# A nanobody against a DUF371 protein, edit by edit

The surface covered by this nanobody had two parts: a helical stretch with charged side chains beside a leucine, and neighbouring loops that mixed aspartates with hydrophobic residues. It belonged to the target, an archaeal DUF371 domain-containing protein.

Target sequence: MEIIASGHTNVLGTHPTTIEITKEAELTPRGNCIIAVRADKACSDLPDEIKKELLGGEKFKVTLQAGELIEEIIGEGSPDLFFIHRKDIVLRKSEFIDDRTLLVNCDKACSDLNREFIEELKKPETKLYFTLEKL

Starting nanobody sequence: QGQLVESGGGLVQPGGSLRLSCADAGSFFSLSTLGWYRQAPGKERELVARILPDGLTDYADFVKGRFTISRDNAKSTLYLQMNSLKPEDTAMYYCAKKFLNPRSRLLRYWGQGTRVTVSA

The two are predicted to dock like this:
């Protein structure tokens, strides 16, 4: 499953425990967990098969690609996920779940991403390719 | 708490059927993920089936098509149709409701359970 989003000049990518993408077009520097905007999908747009696997608590890999730069995050689903948020997706290092949460116990958050990757996402014209696959 | 009440359990022979019901007197039934869990003596409670607010159903592997979960939002009632019952299905069956309140707090409610006994 693939999500396509765009960079934004206000991307900071400094949040120590989360990574977020959003369908919203606006981003201020206060949103230091958001790495891409104008996403074409959010939690509520997931296929049923992926939702069932996530509810099983399986491990998943997220591959982020911006230009030629690639980052990989490993996280887990949870039986407590709801898939109801219509605009946002959040990856968390913790086990906390809200309506935006896709994966918990992730091995990386924004602050763990390579700074060159984050600098590329400060360009509004850059596309972020977010790929979710069960391991 | 104590707003979920299960019914429909009982003694049944192998191959028989039962229909469990769970009435919810609480709020936000239609926005909740609902589930049936079971616990046999000496074992941990395990998921049998769940149904999400959007209607997606998910069954434990041991169900193998024998059970059907459904919800009636108008009556705030969850059901489990249990067919082709086996002795290993003997357990206390619990209804569960999970709901994210507006402040994004996950709330869990359990019923007190209804007993299902499958024996010759």
């Amino acid at each position: 499953m693939e999500i396509i989003a765009s960079g934004h000049t206000n991307v900071l990518g400094t949040h120590p425990t989360t990574i977020e993408i959003t369908k919203e077009a606006e981003l201020t520097p206060r949103g230091n967990c958001i790495i891409a905007v104008r996403a074409d999908k959010a939690c509520s747009d997931l296929p049923d098969e992926i939702k069932k696997e996530l509810l099983g608590g399986e491990k998943f890999k997220v591959t982020l690609q911006a230009g030629e730069l690639i980052e990989e995050i490993i996280g887990e689903g949870s039986p407590d996920l709801f898939f109801i948020h219509r605009k946002d997706i959040v990856l968390r290092k913790s086990e906390f779940i809200d309506d935006r949460t896709l994966l918990v116990n992730c091995d990386k958050a924004c602050s763990d991403l390579n700074r060159e990757f984050i600098e590329e996402l400060k360009k509004p014209e850059t596309k972020l390719y977010f790929t979710l696959e069960k391991l | 708490q104590g707003q979920l009440v299960e019914s429909g359990g009982g003694l049944v022979q192998p191959g028989g059927s039962l229909r469990l019901s769970c009435a919810d007197a609480g709020s936000f039934f239609s926005l909740s993920t609902l589930g049936w869990y079971r616990q046999a003596p000496g074992k941990e409670r395990e998921l049998v089936a769940r149904i999400l607010p959007d209607g997606l159903t998910d069954y434990a592997d041991f169900v193998k098509g024998r059970f059907t979960i459904s919800r009636d939002n108008a009556k705030s009632t969850l059901y489990l149709q249990m067919n082709s019952l086996k002795p290993e299905d003997t357990a206390m069956y619990y209804c569960a409701k999970k709901f994210l309140n507006p402040r994004s707090r996950l709330l869990r409610y359990w019923g007190q359970g209804t007993r299902v006994t499958v024996s010759a």

All structures and binding outcomes described here came from computation rather than experiment. Residues are numbered sequentially along each chain, not by an antibody scheme.

In the starting model, the binder's CDR2 loop faced the helix, with R50 and L52 against target L55, D54 paired with target K51, and L56 lying across target D48, K51 and K52. CDR3 met the loops: binder K98 and R108 formed salt bridges with target D80, while binder L100 and L106 rested against target F82.

Each variant was built from and compared with the baseline, meaning the best design up to that point.

## 1. R105Q/R108K

The predicted effect of R105Q/R108K, both in CDR3, was positive. Binder R105 had grazed target F96, whereas glutamine made no lasting contact. At binder position 108, lysine preserved the salt bridge to target D80. These contacts did not explain the gain or show which edit produced it. Both entered the baseline.

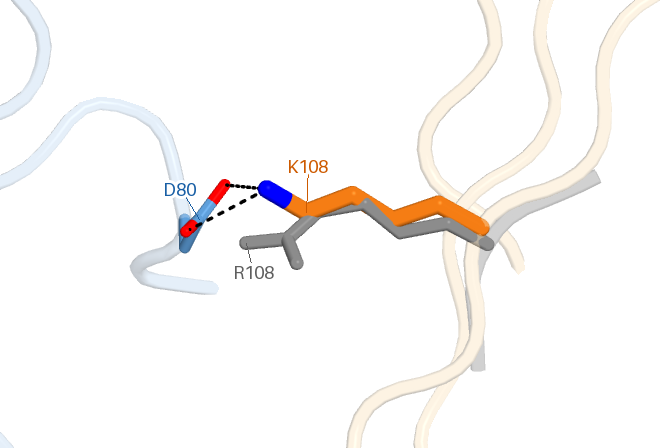
R108K beside target D80, with the old side chain in gray, the new one in orange and the target in blue. Dashes in these pictures mark polar contacts in a single prediction; only those that persist from model to model count as bonds in the text.

## 2. L52F/K108Q

L52F/K108Q had a strongly negative predicted effect. Binder L52 had nestled against target L55 and F83, and binder K108 had paired with target D80, but the variant could not be placed reliably. Crowding by the ring, loss of the charge, or both may have been responsible. Neither edit was kept.

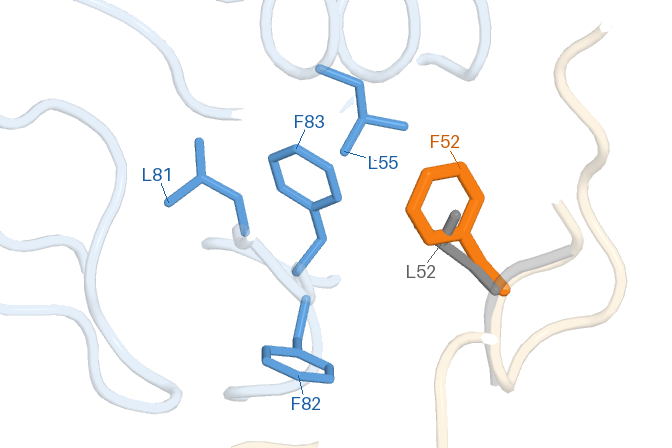
L52F overlaid on the baseline pose, with target L55, L81, F82 and F83.

## 3. L52N

For L52N alone, the predicted effect was strongly negative, and leucine stayed. No dependable binding arrangement emerged. Asparagine is close to leucine in size but polar, which suggests that the spot beside target L55 and F83 needed a hydrophobic partner.

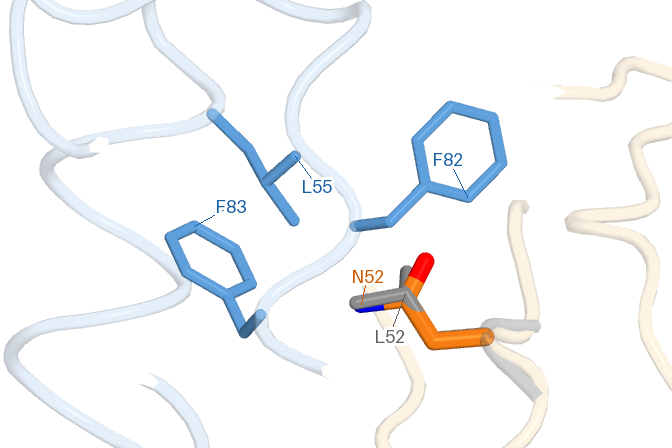
L52N overlaid on the baseline pose, with target L55, F82 and F83.

## 4. S104I

S104I, in CDR3, was sharply negative in its predicted effect and was dropped. Serine had only skimmed target F96, I97 and D98, yet with isoleucine the binder's placement became uncertain. A larger, branched, nonpolar side chain may have fitted poorly so near an aspartate, or altered the binder loop's shape.

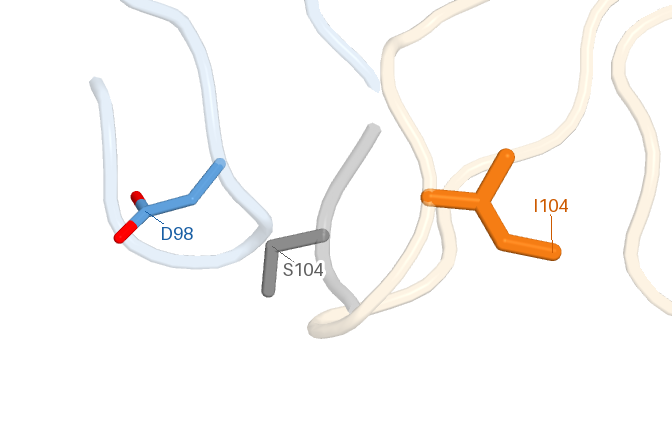
S104I overlaid on the baseline pose, near target D98.

## 5. L52V/P53V

Together, the CDR2 edits L52V/P53V had an essentially neutral predicted effect, so the baseline stood. Binder position 52 went from firm contact with target L55 and F83 to light contact with L55 and F82. Position 53 went from resting on target I84 to brushing F82 and I84. Small aliphatic residues seemed tolerable here, although one edit could have offset the other.

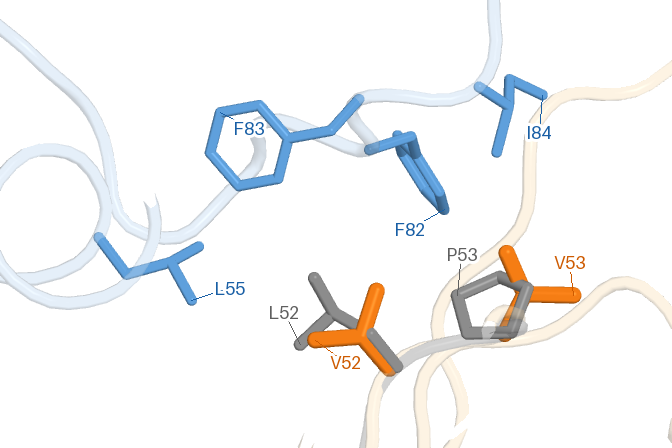
L52V/P53V with target L55, F82, F83 and I84.

## 6. P53I

P53I produced a positive predicted effect and joined the baseline. Proline had sat against target I84, while isoleucine only brushed target F82 and I84. Farther along CDR2, however, binder D58 gained contact with target K52. Since proline restricts the backbone, replacing it may have let the loop settle differently against the helix.

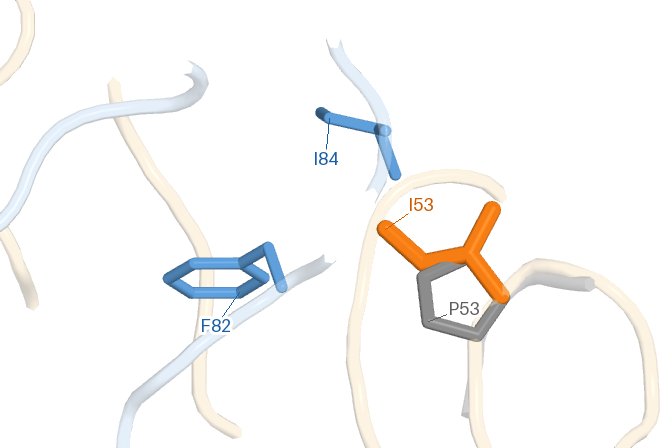
P53I with target F82 and I84.

## 7. R50H/F99Y

With R50H/F99Y, the predicted effect was negative, and the baseline was unchanged. Histidine lay against target L55 and P79 but lacked arginine's hydrogen bond to the L55 backbone. Tyrosine in CDR3 grazed target F82, as phenylalanine had, and binder T33 and I53 gained packing against F82. The lost hydrogen bond was a plausible cost, though the edits were not separated.

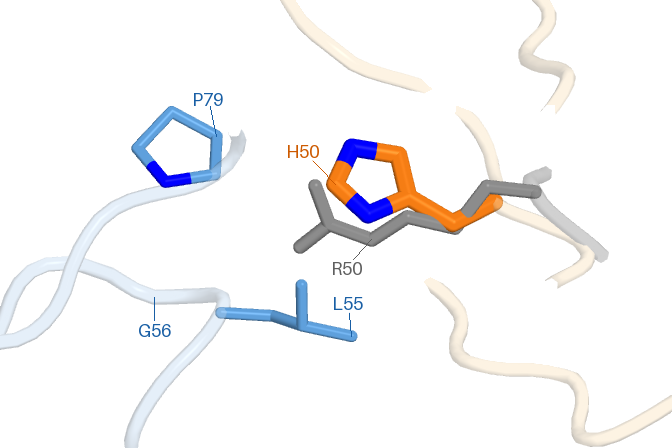
R50H with target L55, G56 and P79.

## 8. L31R

The CDR1 edit L31R had a positive predicted effect. Neither leucine nor arginine made sustained contact with the target, so the contacts offered no explanation. R31 was carried forward alongside I53, Q105 and K108.

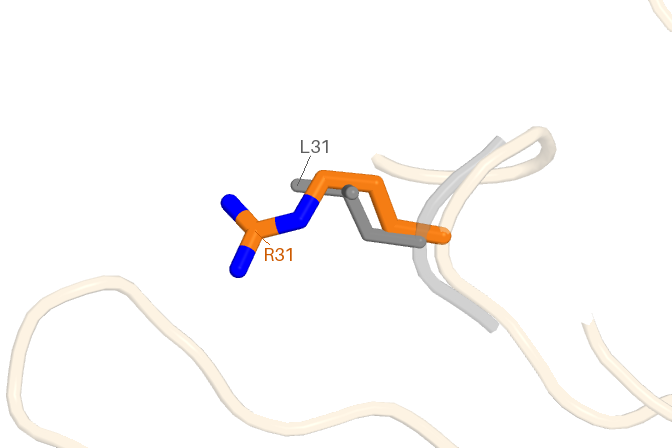
L31R, with no target residue close enough to be drawn.

## 9. I53F

The predicted effect of I53F was negative, and isoleucine was retained. Phenylalanine pressed against target I84, which isoleucine had only brushed, and binder K98 gained contact with target F82. Closer packing therefore did not guarantee a better prediction. The ring may have been awkward for CDR2 to accommodate, but the contacts did not show why.

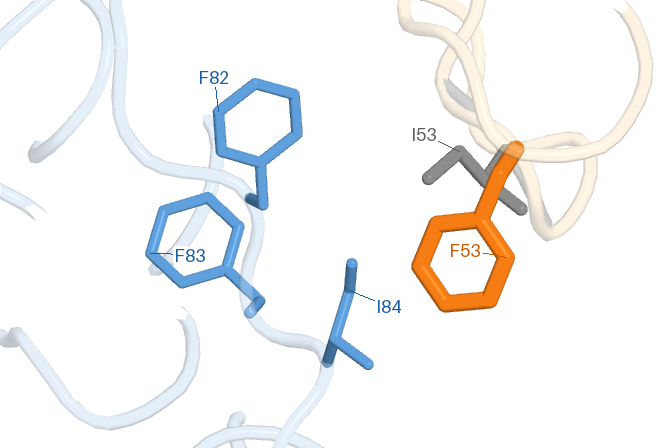
I53F with target F82, F83 and I84.

## 10. K98W

K98W, in CDR3, carried a large negative predicted effect and was discarded. Lysine had formed a salt bridge with target D80 and a hydrogen bond to the backbone of target P79. Tryptophan instead hydrogen-bonded to D80 and leaned on target F82. A neutral ring was apparently a poor substitute for a flexible, positively charged side chain at this acidic spot.

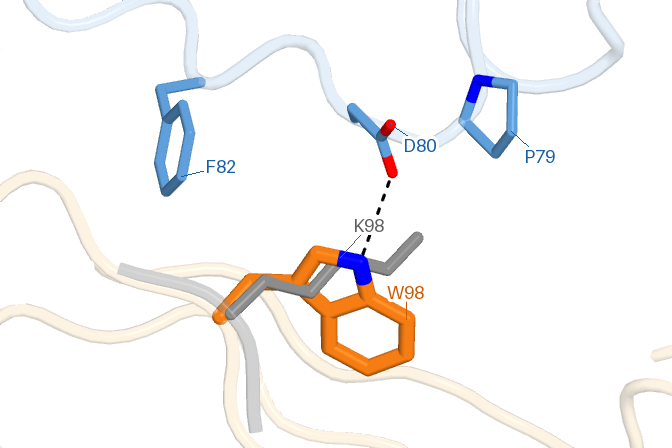
K98W with target P79, D80 and F82.

## 11. I53P/F99Q

For I53P/F99Q, the predicted effect was strongly negative, and neither edit survived. The restored proline sat against target I84 again, and glutamine kept a glancing contact with target F82. Elsewhere, binder R50 lost its hydrogen bond to the backbone of target L55. Undoing the edit from variant 6 probably contributed, but the share due to F99Q was unknown.

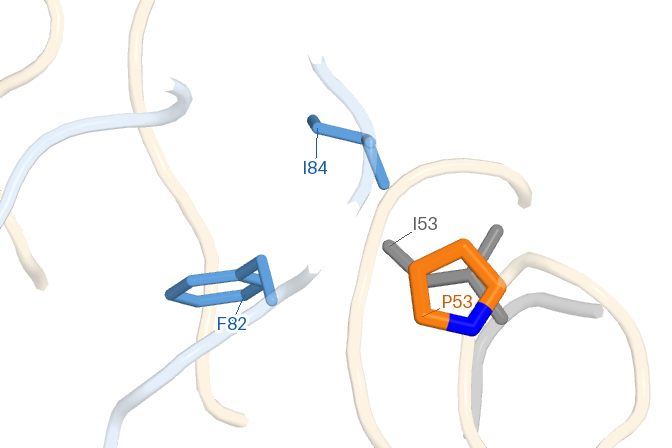
I53P with target F82 and I84.

## 12. L106S/K108I

A large negative predicted effect followed from L106S/K108I, leaving the baseline in place. Binder L106 had covered target D80 and F82, and binder K108 had supplied a salt bridge to D80. The variant had no trustworthy modelled position. It gave up hydrophobic bulk and a complementary charge in CDR3 at once, and either loss could have mattered.

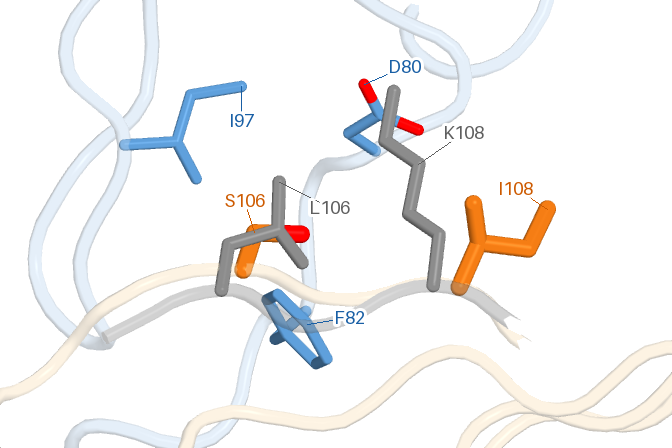
L106S/K108I with target D80, F82 and I97.

## 13. D54W

The CDR2 edit D54W was strongly negative in predicted effect and was set aside. Aspartate's salt bridge to target K51 disappeared, and tryptophan made only marginal contact with target I84. The bulky ring seemingly offered little in exchange for the charge pair at the helix.

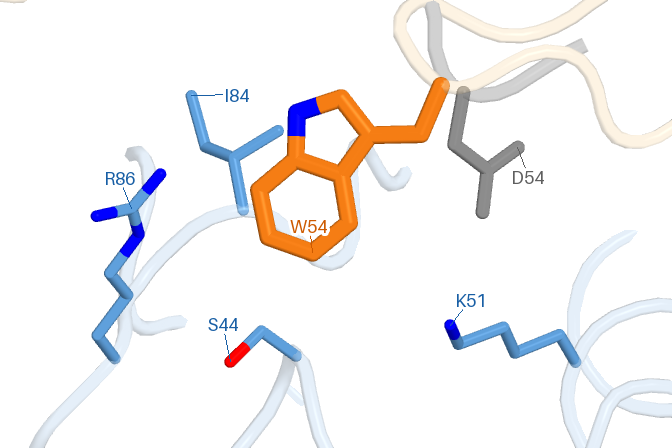
D54W with target S44, K51, I84 and R86.

## 14. L56R

L56R had a sharply negative predicted effect, so leucine remained. It had lain across target D48, K51 and K52, whereas the arginine variant could not be docked with confidence. Lysines have long hydrocarbon stems that suit a leucine neighbour. Arginine may have been repelled by their charged tips, despite the nearby aspartate.

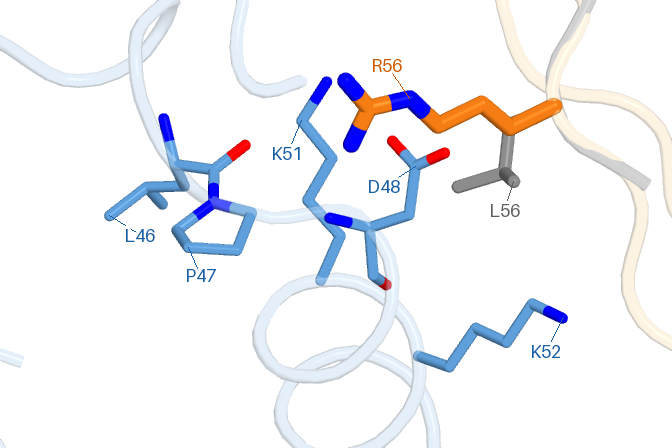
L56R overlaid on the baseline pose, with target L46, P47, D48, K51 and K52.

## 15. R50V/L52W

The predicted effect of R50V/L52W was strongly negative, and the pair was rejected. Both original residues had contacted target L55, and without them no reliable complex was modelled. Valine's side chain cannot supply arginine's hydrogen bond, and tryptophan may have been too large beside target L55 and F83. Neither edit could be singled out.

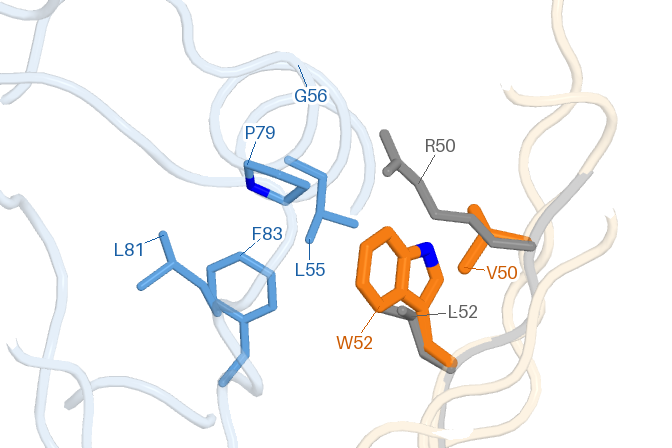
R50V/L52W overlaid on the baseline pose, with target L55, G56, P79, L81 and F83.

## 16. F99R

F99R gave a negative predicted effect and was not kept. Both side chains made only slight contact with target F82, leaving the decline unexplained. Phenylalanine may have helped to support the shape of CDR3 itself.

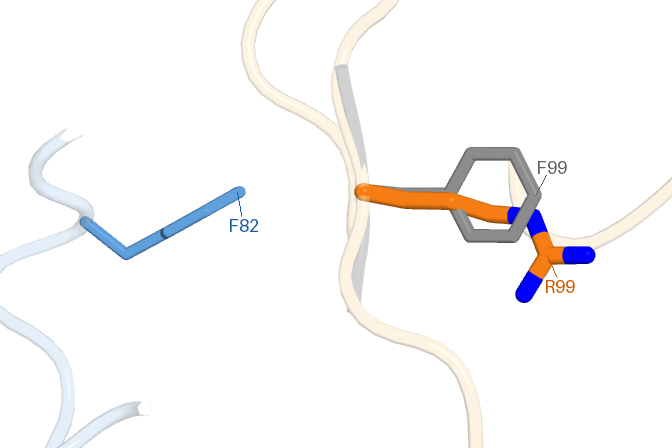
F99R beside target F82.

## The best design and what the target wants

The best design overall was variant 8, carrying L31R/P53I/R105Q/R108K. Relative to the start, the combined predicted effect was strongly positive, and the interface was modelled with moderate confidence.

Final nanobody sequence: QGQLVESGGGLVQPGGSLRLSCADAGSFFSRSTLGWYRQAPGKERELVARILIDGLTDYADFVKGRFTISRDNAKSTLYLQMNSLKPEDTAMYYCAKKFLNPRSQLLKYWGQGTRVTVSA

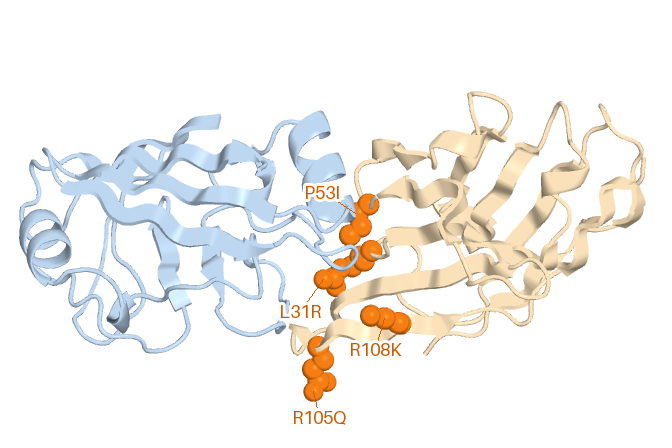
The whole final complex, with the target in pale blue, the binder in pale orange and the side chains of L31R/P53I/R105Q/R108K as orange spheres.

At the target's helix, the predictions favored a CDR2 that combined polar links with aliphatic packing. Binder R50 reached the backbone of target L55, and binder D54 paired with target K51. Leucine suited binder position 52, against target L55 and F83, and position 56, against target D48, K51 and K52.

At the target's loops, they favored positive charges at binder positions 98 and 108, facing target D80. Binder L100 and L106 provided hydrophobic contact with target F82, although L100 was never varied and L106 changed only in a pair. For reasons less evident from direct contacts, the predictions also preferred binder R31 to leucine, I53 to proline or phenylalanine, and F99 to arginine.

The predictions argued against replacing binder D54 or K98 with a bulky neutral ring, making position 52 polar, putting a positive charge at 56, or exchanging the small S104 for a branched hydrophobic residue. Aromatics at 52, uncharged residues at 108 and replacements for R50 also fared poorly, though each was seen only alongside another edit.